How does a binder grip a site where a small nonpolar patch lies beside long, flexible, charged side chains? That was the problem posed by this PilZ domain-containing protein, whose strands presented glycine, methionine, proline and valine alongside arginine and lysine, with aspartates in nearby loops. Covering such a surface strips water from polar groups, which then need new partners.

The target sequence was: MMKPDSEGGHFTTERRHNDRKKLIVDVRFEGGDATGIANTRDIGSGGFYMTTTAELTTGMPLVAKLTLGGRELRLDGVVAYTDPGHGVGVRFKDISDEDLNFLESALDLDA

The binder, a nanobody, started as: DVQLVESGGGLVQAGGSLRLSCAASGFTFSDSHMYWGRQAPGKGREWVSFINPGGDSTAYASSVKGRFTISRDNAKNTLYLQMNNLKPEDTALYYCAKDNYDGGRYRTSWGQGTQVTVSS

In silico complex, binder last:
Amino acid sequence: MMKPDSEGGHFTTERRHNDRKKLIVDVRFEGGDATGIANTRDIGSGGFYMTTTAELTTGMPLVAKLTLGGRELRLDGVVAYTDPGHGVGVRFKDISDEDLNFLESALDLDA
Amino acid sequence: DVQLVESGGGLVQAGGSLRLSCAASGFTFSDSHMYWGRQAPGKGREWVSFINPGGDSTAYASSVKGRFTISRDNAKNTLYLQMNNLKPEDTALYYCAKDNYDGGRYRTSWGQGTQVTVSS
């Protein structure tokens, strides 16, 4: 489900950040009319892929509530790509330095 | 640079309607996902509505679904929000927005906003 690179670069086919880990993290999400519960397949400092059959659209804003280290972390994101019937990739947007530091620490990631 | 200029706000009685406009420049509007957000006094900014580049896929926050309609006119580089059956809790500064990818991070560009005030 990769898209070719184009000028502008916004939903490029760069499938993952180098710091992605194959970890199962509980996600509660809200995107448009849809709310749901899912698990990540992988997650990193730039976003995650979650397994879901929810109907989400590339470009759609999404709020993700991730349970990490006994704390719920609320992050804004955007649907980066969809794999209908299987899952969606989500990129974080406007992430604060505080939230990024917590996320990286909770996932034992390097910046 | 990205410029987003909202207009069409004002004072309206509960149950009334307003149509907001956002004039966009500095980017290829017809290739961009667009959305509206709002900020009520003393509160954080919240997402209101989304529309894809073609205009054929939309989404709404549950608090406005059925009352608000997002649309776009790609020939005029203009985004719209039709707001019907307005309630006092809809009172907010309304912003047009788009996402940008800058330096490895997604960031939202916001306009200056247009005030909507709904009296009971």
């Amino acid at each position: 489900m990769m898209k070719p690179d184009s000028e502008g670069g916004h939903f490029t086919t760069e499938r993952r950040h180098n710091d992605r880990k194959k970890l199962i993290v509980d996600v509660r999400f809200e995107g448009g009319d849809a709310t749901g519960i899912a698990n990540t397949r992988d997650i990193g400092s730039g976003g995650f892929y979650m397994t879901t059959t929810a109907e989400l659209t590339t470009g759609m804003p999404l709020v993700a509530k991730l349970t990490l280290g006994g704390r719920e972390l609320r992050l804004d994101g955007v649907v980066a790509y969809t794999d209908p019937g299987h899952g969606v990739g989500v990129r974080f947007k406007d992430i604060s330095d505080e939230d990024l530091n917590f996320l990286e620490s909770a996932l034992d990631l390097d910046a | 640079d990205v410029q987003l200029v909202e207009s069409g706000g004002g004072l309206v009685q509960a149950g009334g309607s307003l149509r907001l406009s956002c004039a966009a420049s500095g980017f290829t509007f017809s290739d961009s996902h667009m959305y509206w957000g709002r900020q009520a006094p003393g509160k954080g900014r919240e997402w209101v509505s989304f529309i894809n580049p073609g205009g054929d896929s939309t989404a709404y926050a549950s608090s406005v679904k059925g009352r608000f309609t997002i649309s776009r006119d790609n020939a005029k580089n203009t985004l719209y929000l039709q707001m019907n059956n307005l309630k006092p809790e809809d009172t907010a500064l309304y912003y047009c927005a788009k996402d940008n990818y800058d330096g490895g991070r997604y960031r939202t560009s916001w306009g200056q906003g247009t005030q909507v005030t709904v009296s009971s």

Every structure and binding outcome described here was predicted by computation, and none was measured in an assay. Residues are numbered sequentially along each chain, not by an antibody scheme. Each mutant carried a single change to the incumbent, the best binder so far, and was compared with it.

S57->L, in CDR2, ranked far lower than the starting design. The serine had only grazed target T57, and with leucine the binder could not be placed reliably. So slight a contact did not explain the loss, though the loop may have needed a small or polar residue here.

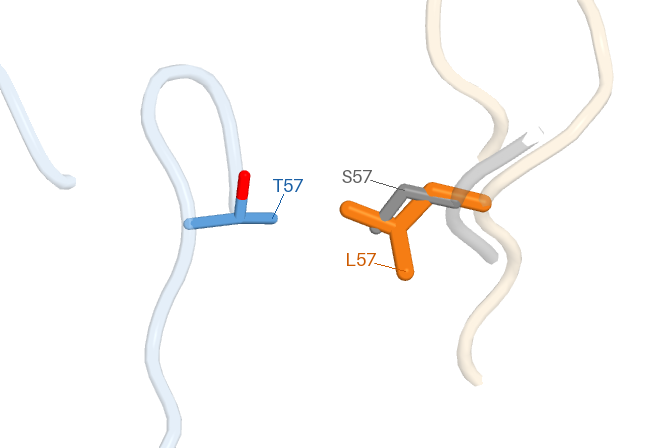
S57->L near target T57, with the old side chain in gray, the new one in orange and target residues in blue. In every panel, a dashed line is a polar contact in that particular model; some don't hold up in repeat predictions, and the text doesn't count them.

With F50->Y, also in CDR2, predicted affinity fell. The phenylalanine had rested on the strand formed by target G59, M60 and P61, whereas the mutant had no dependable pose. The added hydroxyl may have been awkward to accommodate on this largely nonpolar patch.

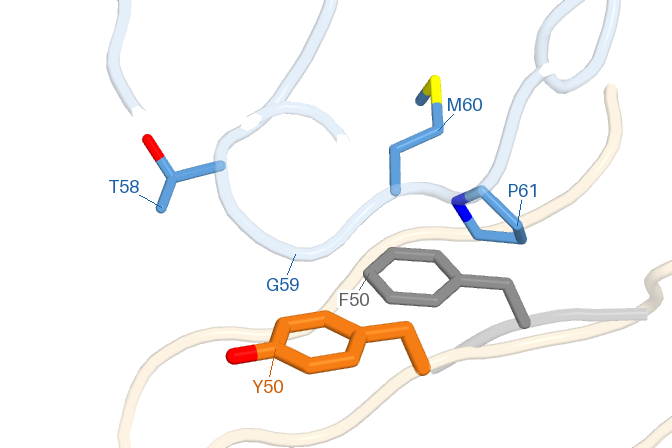
F50->Y beside target T58, G59, M60 and P61.

Y106->R, in CDR3, made the modelled interface deteriorate sharply. The tyrosine had lain against target F11, R91 and K93, its backbone hydrogen-bonded to that of target D94. Arginine gave no convincing binding mode, plausibly because it brought positive charge to side chains that were already positive.

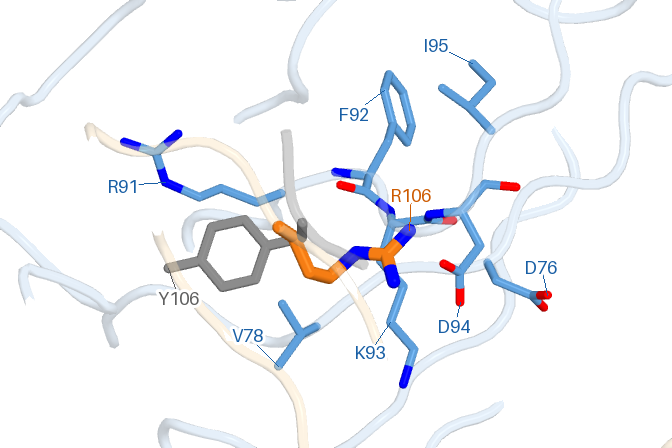
Y106->R laid onto the earlier pose, among target V78, R91, F92, K93 and D94.

Next door, R107->K ranked higher. Both arginine and lysine made only glancing contact with target D94, but the binder shifted, and its Y101 and Y106 left target H10 and F11, respectively. These contacts offered no clear reason for the gain. The mutant became the incumbent, and K107 was carried forward.

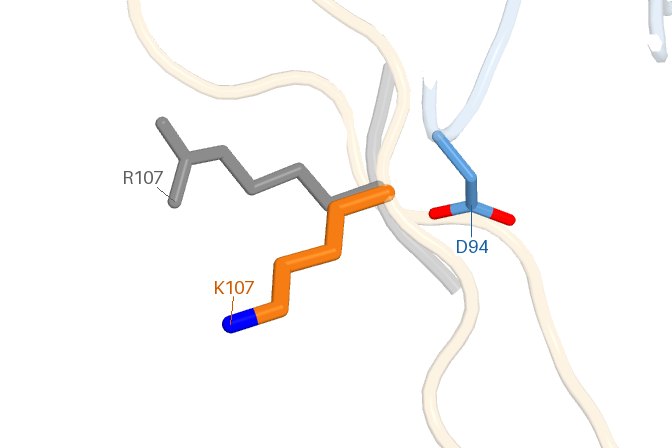
R107->K next to target D94.

On that background, F50->I sent predicted affinity steeply down. In the incumbent the ring spanned target T57, G59, M60 and P61, while isoleucine yielded no trustworthy pose. A shorter side chain that branches near the backbone probably could not cover the same stretch.

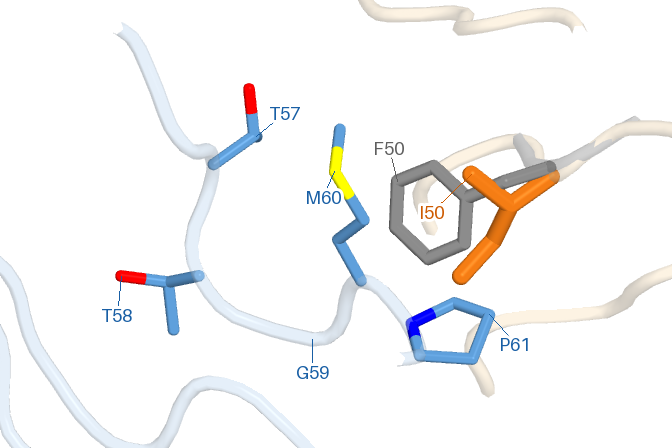
F50->I superimposed on the earlier pose, with target T57 through P61.

F50->L likewise ranked far lower. The ring's contacts with target T57 and G59 through P61 again gave way to an uncertain placement. Leucine is just as nonpolar and branches farther out than isoleucine, which suggested that the flat aromatic face mattered.

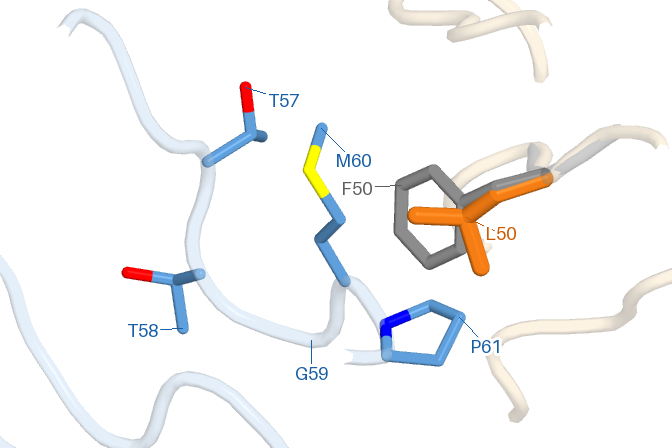
F50->L overlaid on the earlier pose, facing target T57 through P61.

The modelled interface deteriorated badly with T108->K, in CDR3. The threonine had hydrogen-bonded to target K93 and D94, and its backbone also bonded to D94. Lysine left the complex poorly defined, perhaps because it was too long for those bonds and was repelled by target K93.

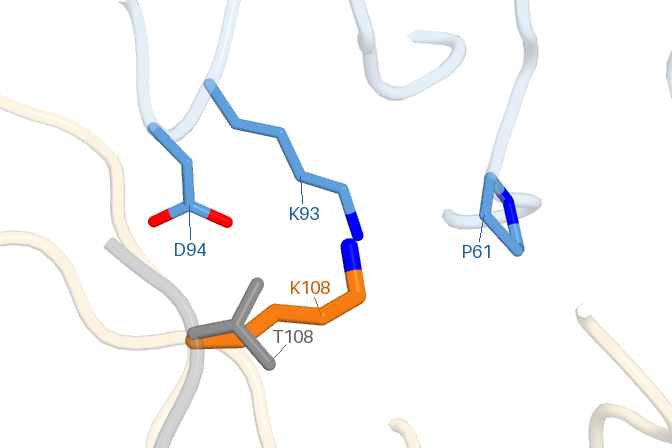
T108->K placed on the earlier pose, near target P61, K93 and D94.

T108->N ranked lower. Asparagine bonded to and leaned on target K93 and kept the backbone bond to target D94, but lost the side-chain bond to that aspartate. The binder moved, adding a hydrogen bond from its Y35 to the backbone of target G59 and contact between its A59 and target M60. These additions apparently did not make up for threonine's fit.

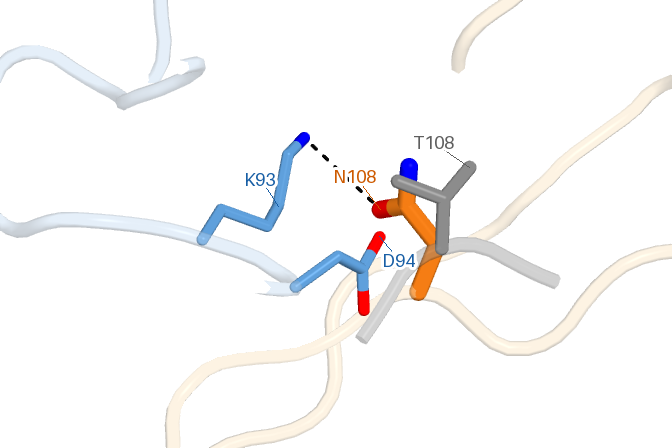
T108->N alongside target K93 and D94.

Predicted affinity fell a long way with T108->I. Where threonine had bonded to target K93 and D94, isoleucine produced no settled pose. It shares threonine's branching but lacks the hydroxyl, so the changes at this position together pointed to a need for a compact hydrogen-bonding group.

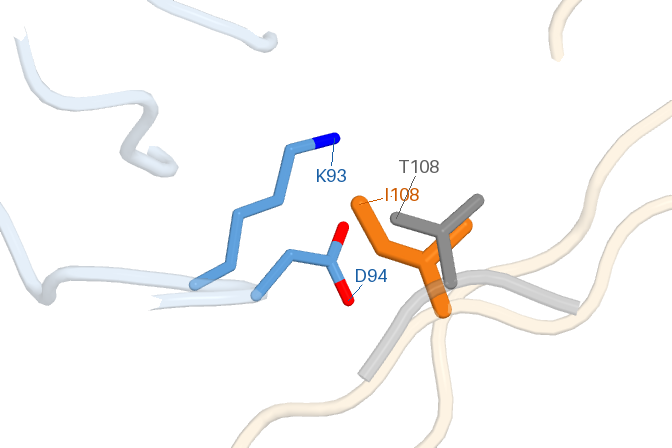
T108->I laid over the earlier pose, with target K93 and D94.

With G104->M, in CDR3, the modelled interface improved. Glycine had brushed target R16, and methionine only skimmed target R15 and R91. The pose shifted, however: binder D99 settled against target V78 and binder Y101 against target R91, while binder R105 gave up its salt bridge to target D97. The benefit may therefore have come from reseating the loop. M104 joined K107 in the incumbent.

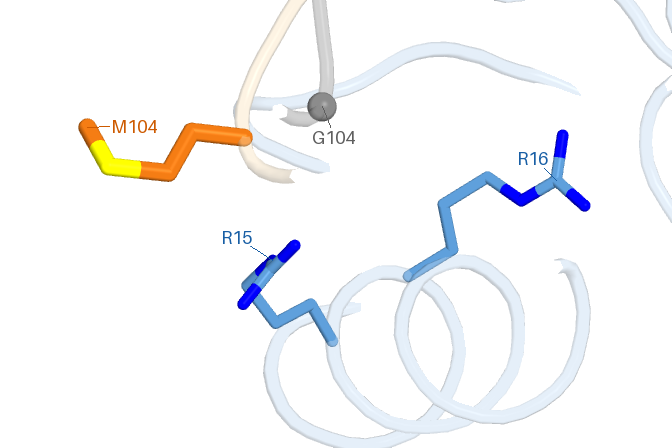
G104->M near target R15 and R16.

Y101->T, in the same loop, ranked far below this new incumbent. Tyrosine had both pressed against and hydrogen-bonded to target R91, whereas threonine held no lasting contact. In the altered pose, binder D99 left target V78, binder Y35 traded its bond to target K93 for one to the backbone of target G59, and binder R105 rejoined target D97. Threonine was probably too short to reach the arginine.

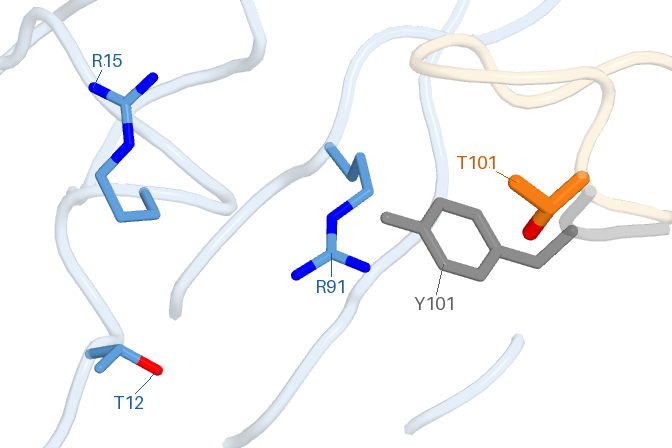
Y101->T with target T12, R15 and R91.

F50->Y was tried again, now alongside M104 and K107, and predicted affinity fell sharply. Tyrosine stayed on target G59, M60 and P61 and bonded to the backbone of target T58, but lost target T57. As the binder shifted, its R105 gained bonds to target I95 and D97, its Y35 lost target K93, and its D99 lost packing against target V78 and K93. The new hydrogen bond seemed to come at the expense of fit elsewhere.

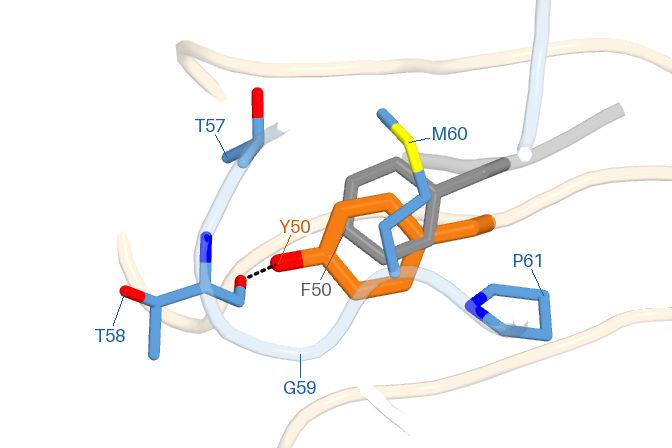
F50->Y against target T57, T58, G59, M60 and P61.

Y35->D, in CDR1, left the ranking essentially unchanged. Aspartate kept the contact with target P61 but dropped tyrosine's hydrogen bond to target K93, suggesting that neither that bond nor the ring contributed much on balance. The incumbent retained Y35.

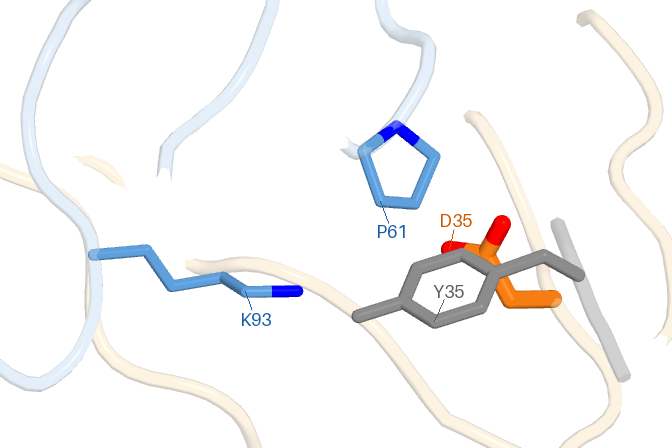
Y35->D beside target P61 and K93.

Predicted affinity rose with Y101->L. Leucine still lay against target R91, though without tyrosine's hydrogen bond. Arginine has a hydrocarbon stem that can make nonpolar contacts, and, read with the threonine mutant, this suggested that reach and packing counted for more than a hydroxyl. L101 was carried forward.

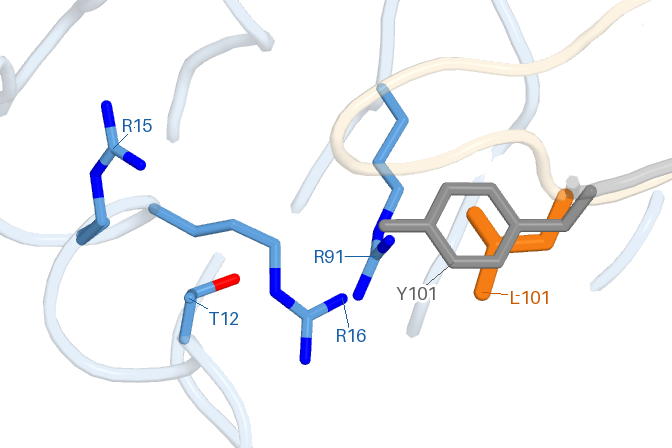
Y101->L among target T12, R15, R16 and R91.

D99->W, in CDR3, ranked lower than the updated incumbent. Tryptophan preserved aspartate's contacts with target V78 and K93 and reached target P61 as well, but could not form the salt bridge to K93. Either its bulk or the missing charge might have been responsible.

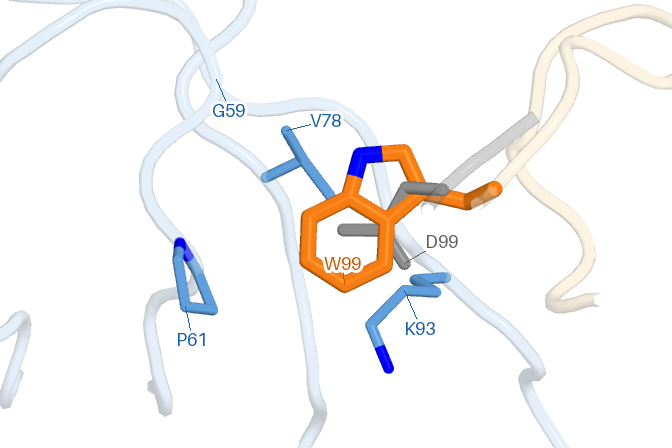
D99->W with target G59, P61, V78 and K93.

Y106->D caused a large fall in predicted affinity. By now the tyrosine covered target V78, R91 and K93, and its backbone paired with those of target F92 and D94. Aspartate gave no reliable pose despite the positive residues nearby, so an opposite charge appeared to be no substitute for the ring.

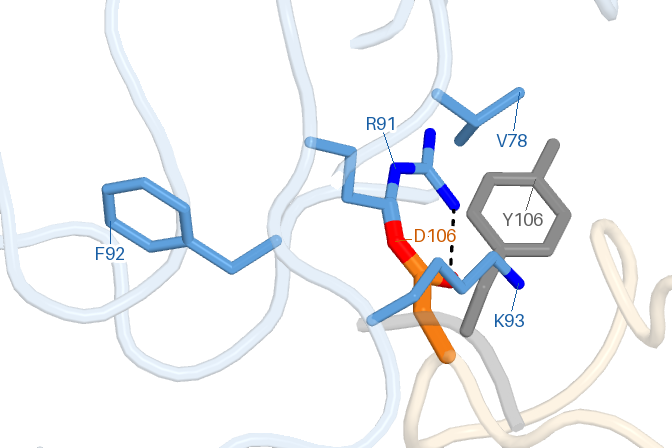
Y106->D set onto the earlier pose, with target V78, R91, F92 and K93.

With Y106->W, the modelled interface deteriorated greatly. Tryptophan held on to target R91, K93 and D94, but lost target V78 and the backbone bond to target F92. Binder H33, D99 and L101 also lost contacts with target T58, V78 and R91, respectively, although binder R105 gained bonds to target I95 and D97. The larger ring probably unseated its neighbours.

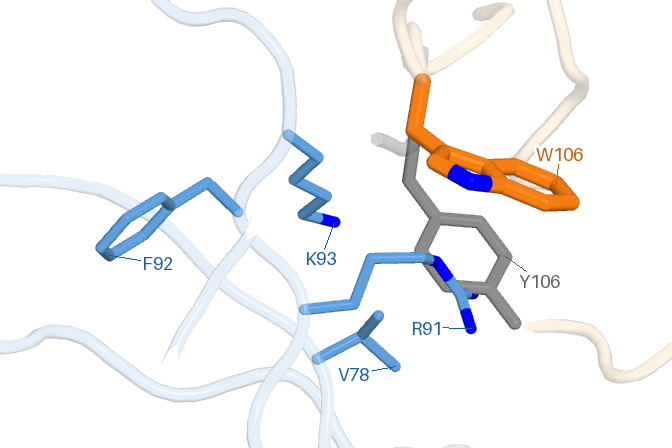
Y106->W amid target V78, R91, F92 and K93.

H33->F, in CDR1, ranked much lower. Both rings touched target G59, but phenylalanine could not make histidine's hydrogen bond to the backbone of target T58. Binder D99 lost its packing against target V78 and K93, and binder L101 left target R91, while binder Y35 and R105 gained polar contacts with target G59 and D97, respectively. Histidine's bond may have helped align the wider interface.

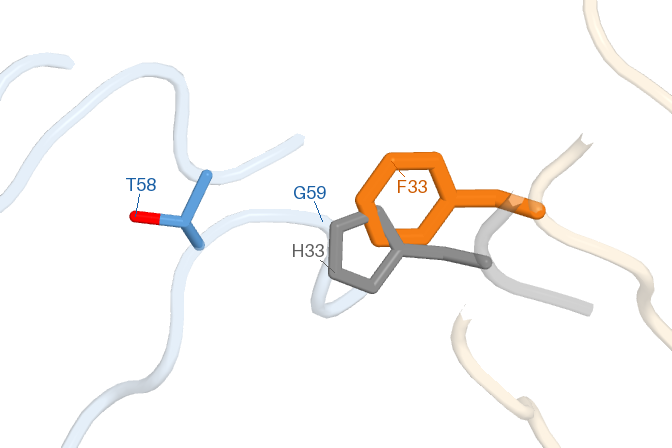
H33->F next to target T58 and G59.

Predicted affinity held about level with D99->Q. Glutamine stayed against target V78 but lost both the packing and the salt bridge with target K93. Elsewhere, binder Y35 bonded to the backbone of target G59, and binder F50 left target T57. The salt bridge thus looked replaceable, making bulk the likelier trouble with tryptophan. The incumbent kept D99.

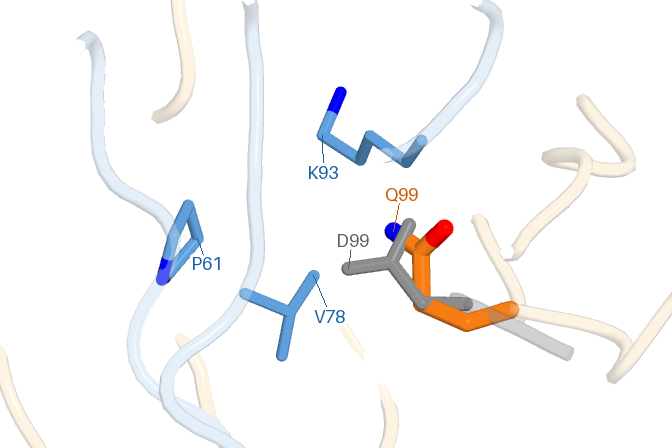
D99->Q near target P61, V78 and K93.

The best design overall combined R107->K, G104->M and Y101->L. It ranked far higher than the start, and its interface was predicted with confidence.

Its sequence was: DVQLVESGGGLVQAGGSLRLSCAASGFTFSDSHMYWGRQAPGKGREWVSFINPGGDSTAYASSVKGRFTISRDNAKNTLYLQMNNLKPEDTALYYCAKDNLDGMRYKTSWGQGTQVTVSS

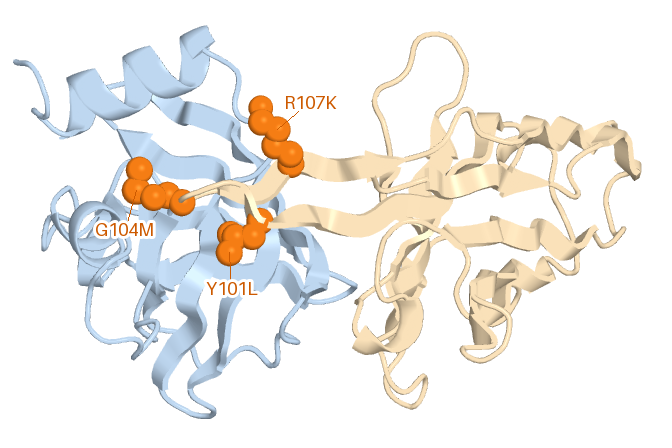
The whole final complex, with the target in pale blue, the binder in pale orange and the side chains that differ from the start as orange spheres.

The predictions favored a binder that covered two neighbouring regions of this target. At the first, binder F50 laid a plain aromatic ring over target T57, G59 and M60, while binder H33 offered a polar ring to the backbone of target T58. Framework W47 lay on target G32 and P61, and framework K65 paired with target D33, although neither was varied.

At the second region, the predictions favored tyrosine at binder position 106, lying across target V78, R91 and K93 with its backbone paired to target F92 and D94. They also favored a small hydroxyl-bearing threonine at 108 for target D94, a nonpolar leucine at 101 for target R91, lysine at 107, and methionine at 104, which rested on target R16 in the final model. Binder positions 35 and 99 were more forgiving, accepting aspartate and glutamine, respectively.

The binder changes to avoid, by these predictions, were aliphatic side chains or an added hydroxyl at 50, charge or a larger ring at 106, larger or nonpolar residues at 108, phenylalanine at 33, leucine at 57, tryptophan at 99 and a short polar side chain at 101. Charged as the site was, the models appeared to favor close packing and backbone hydrogen bonds over extra salt bridges.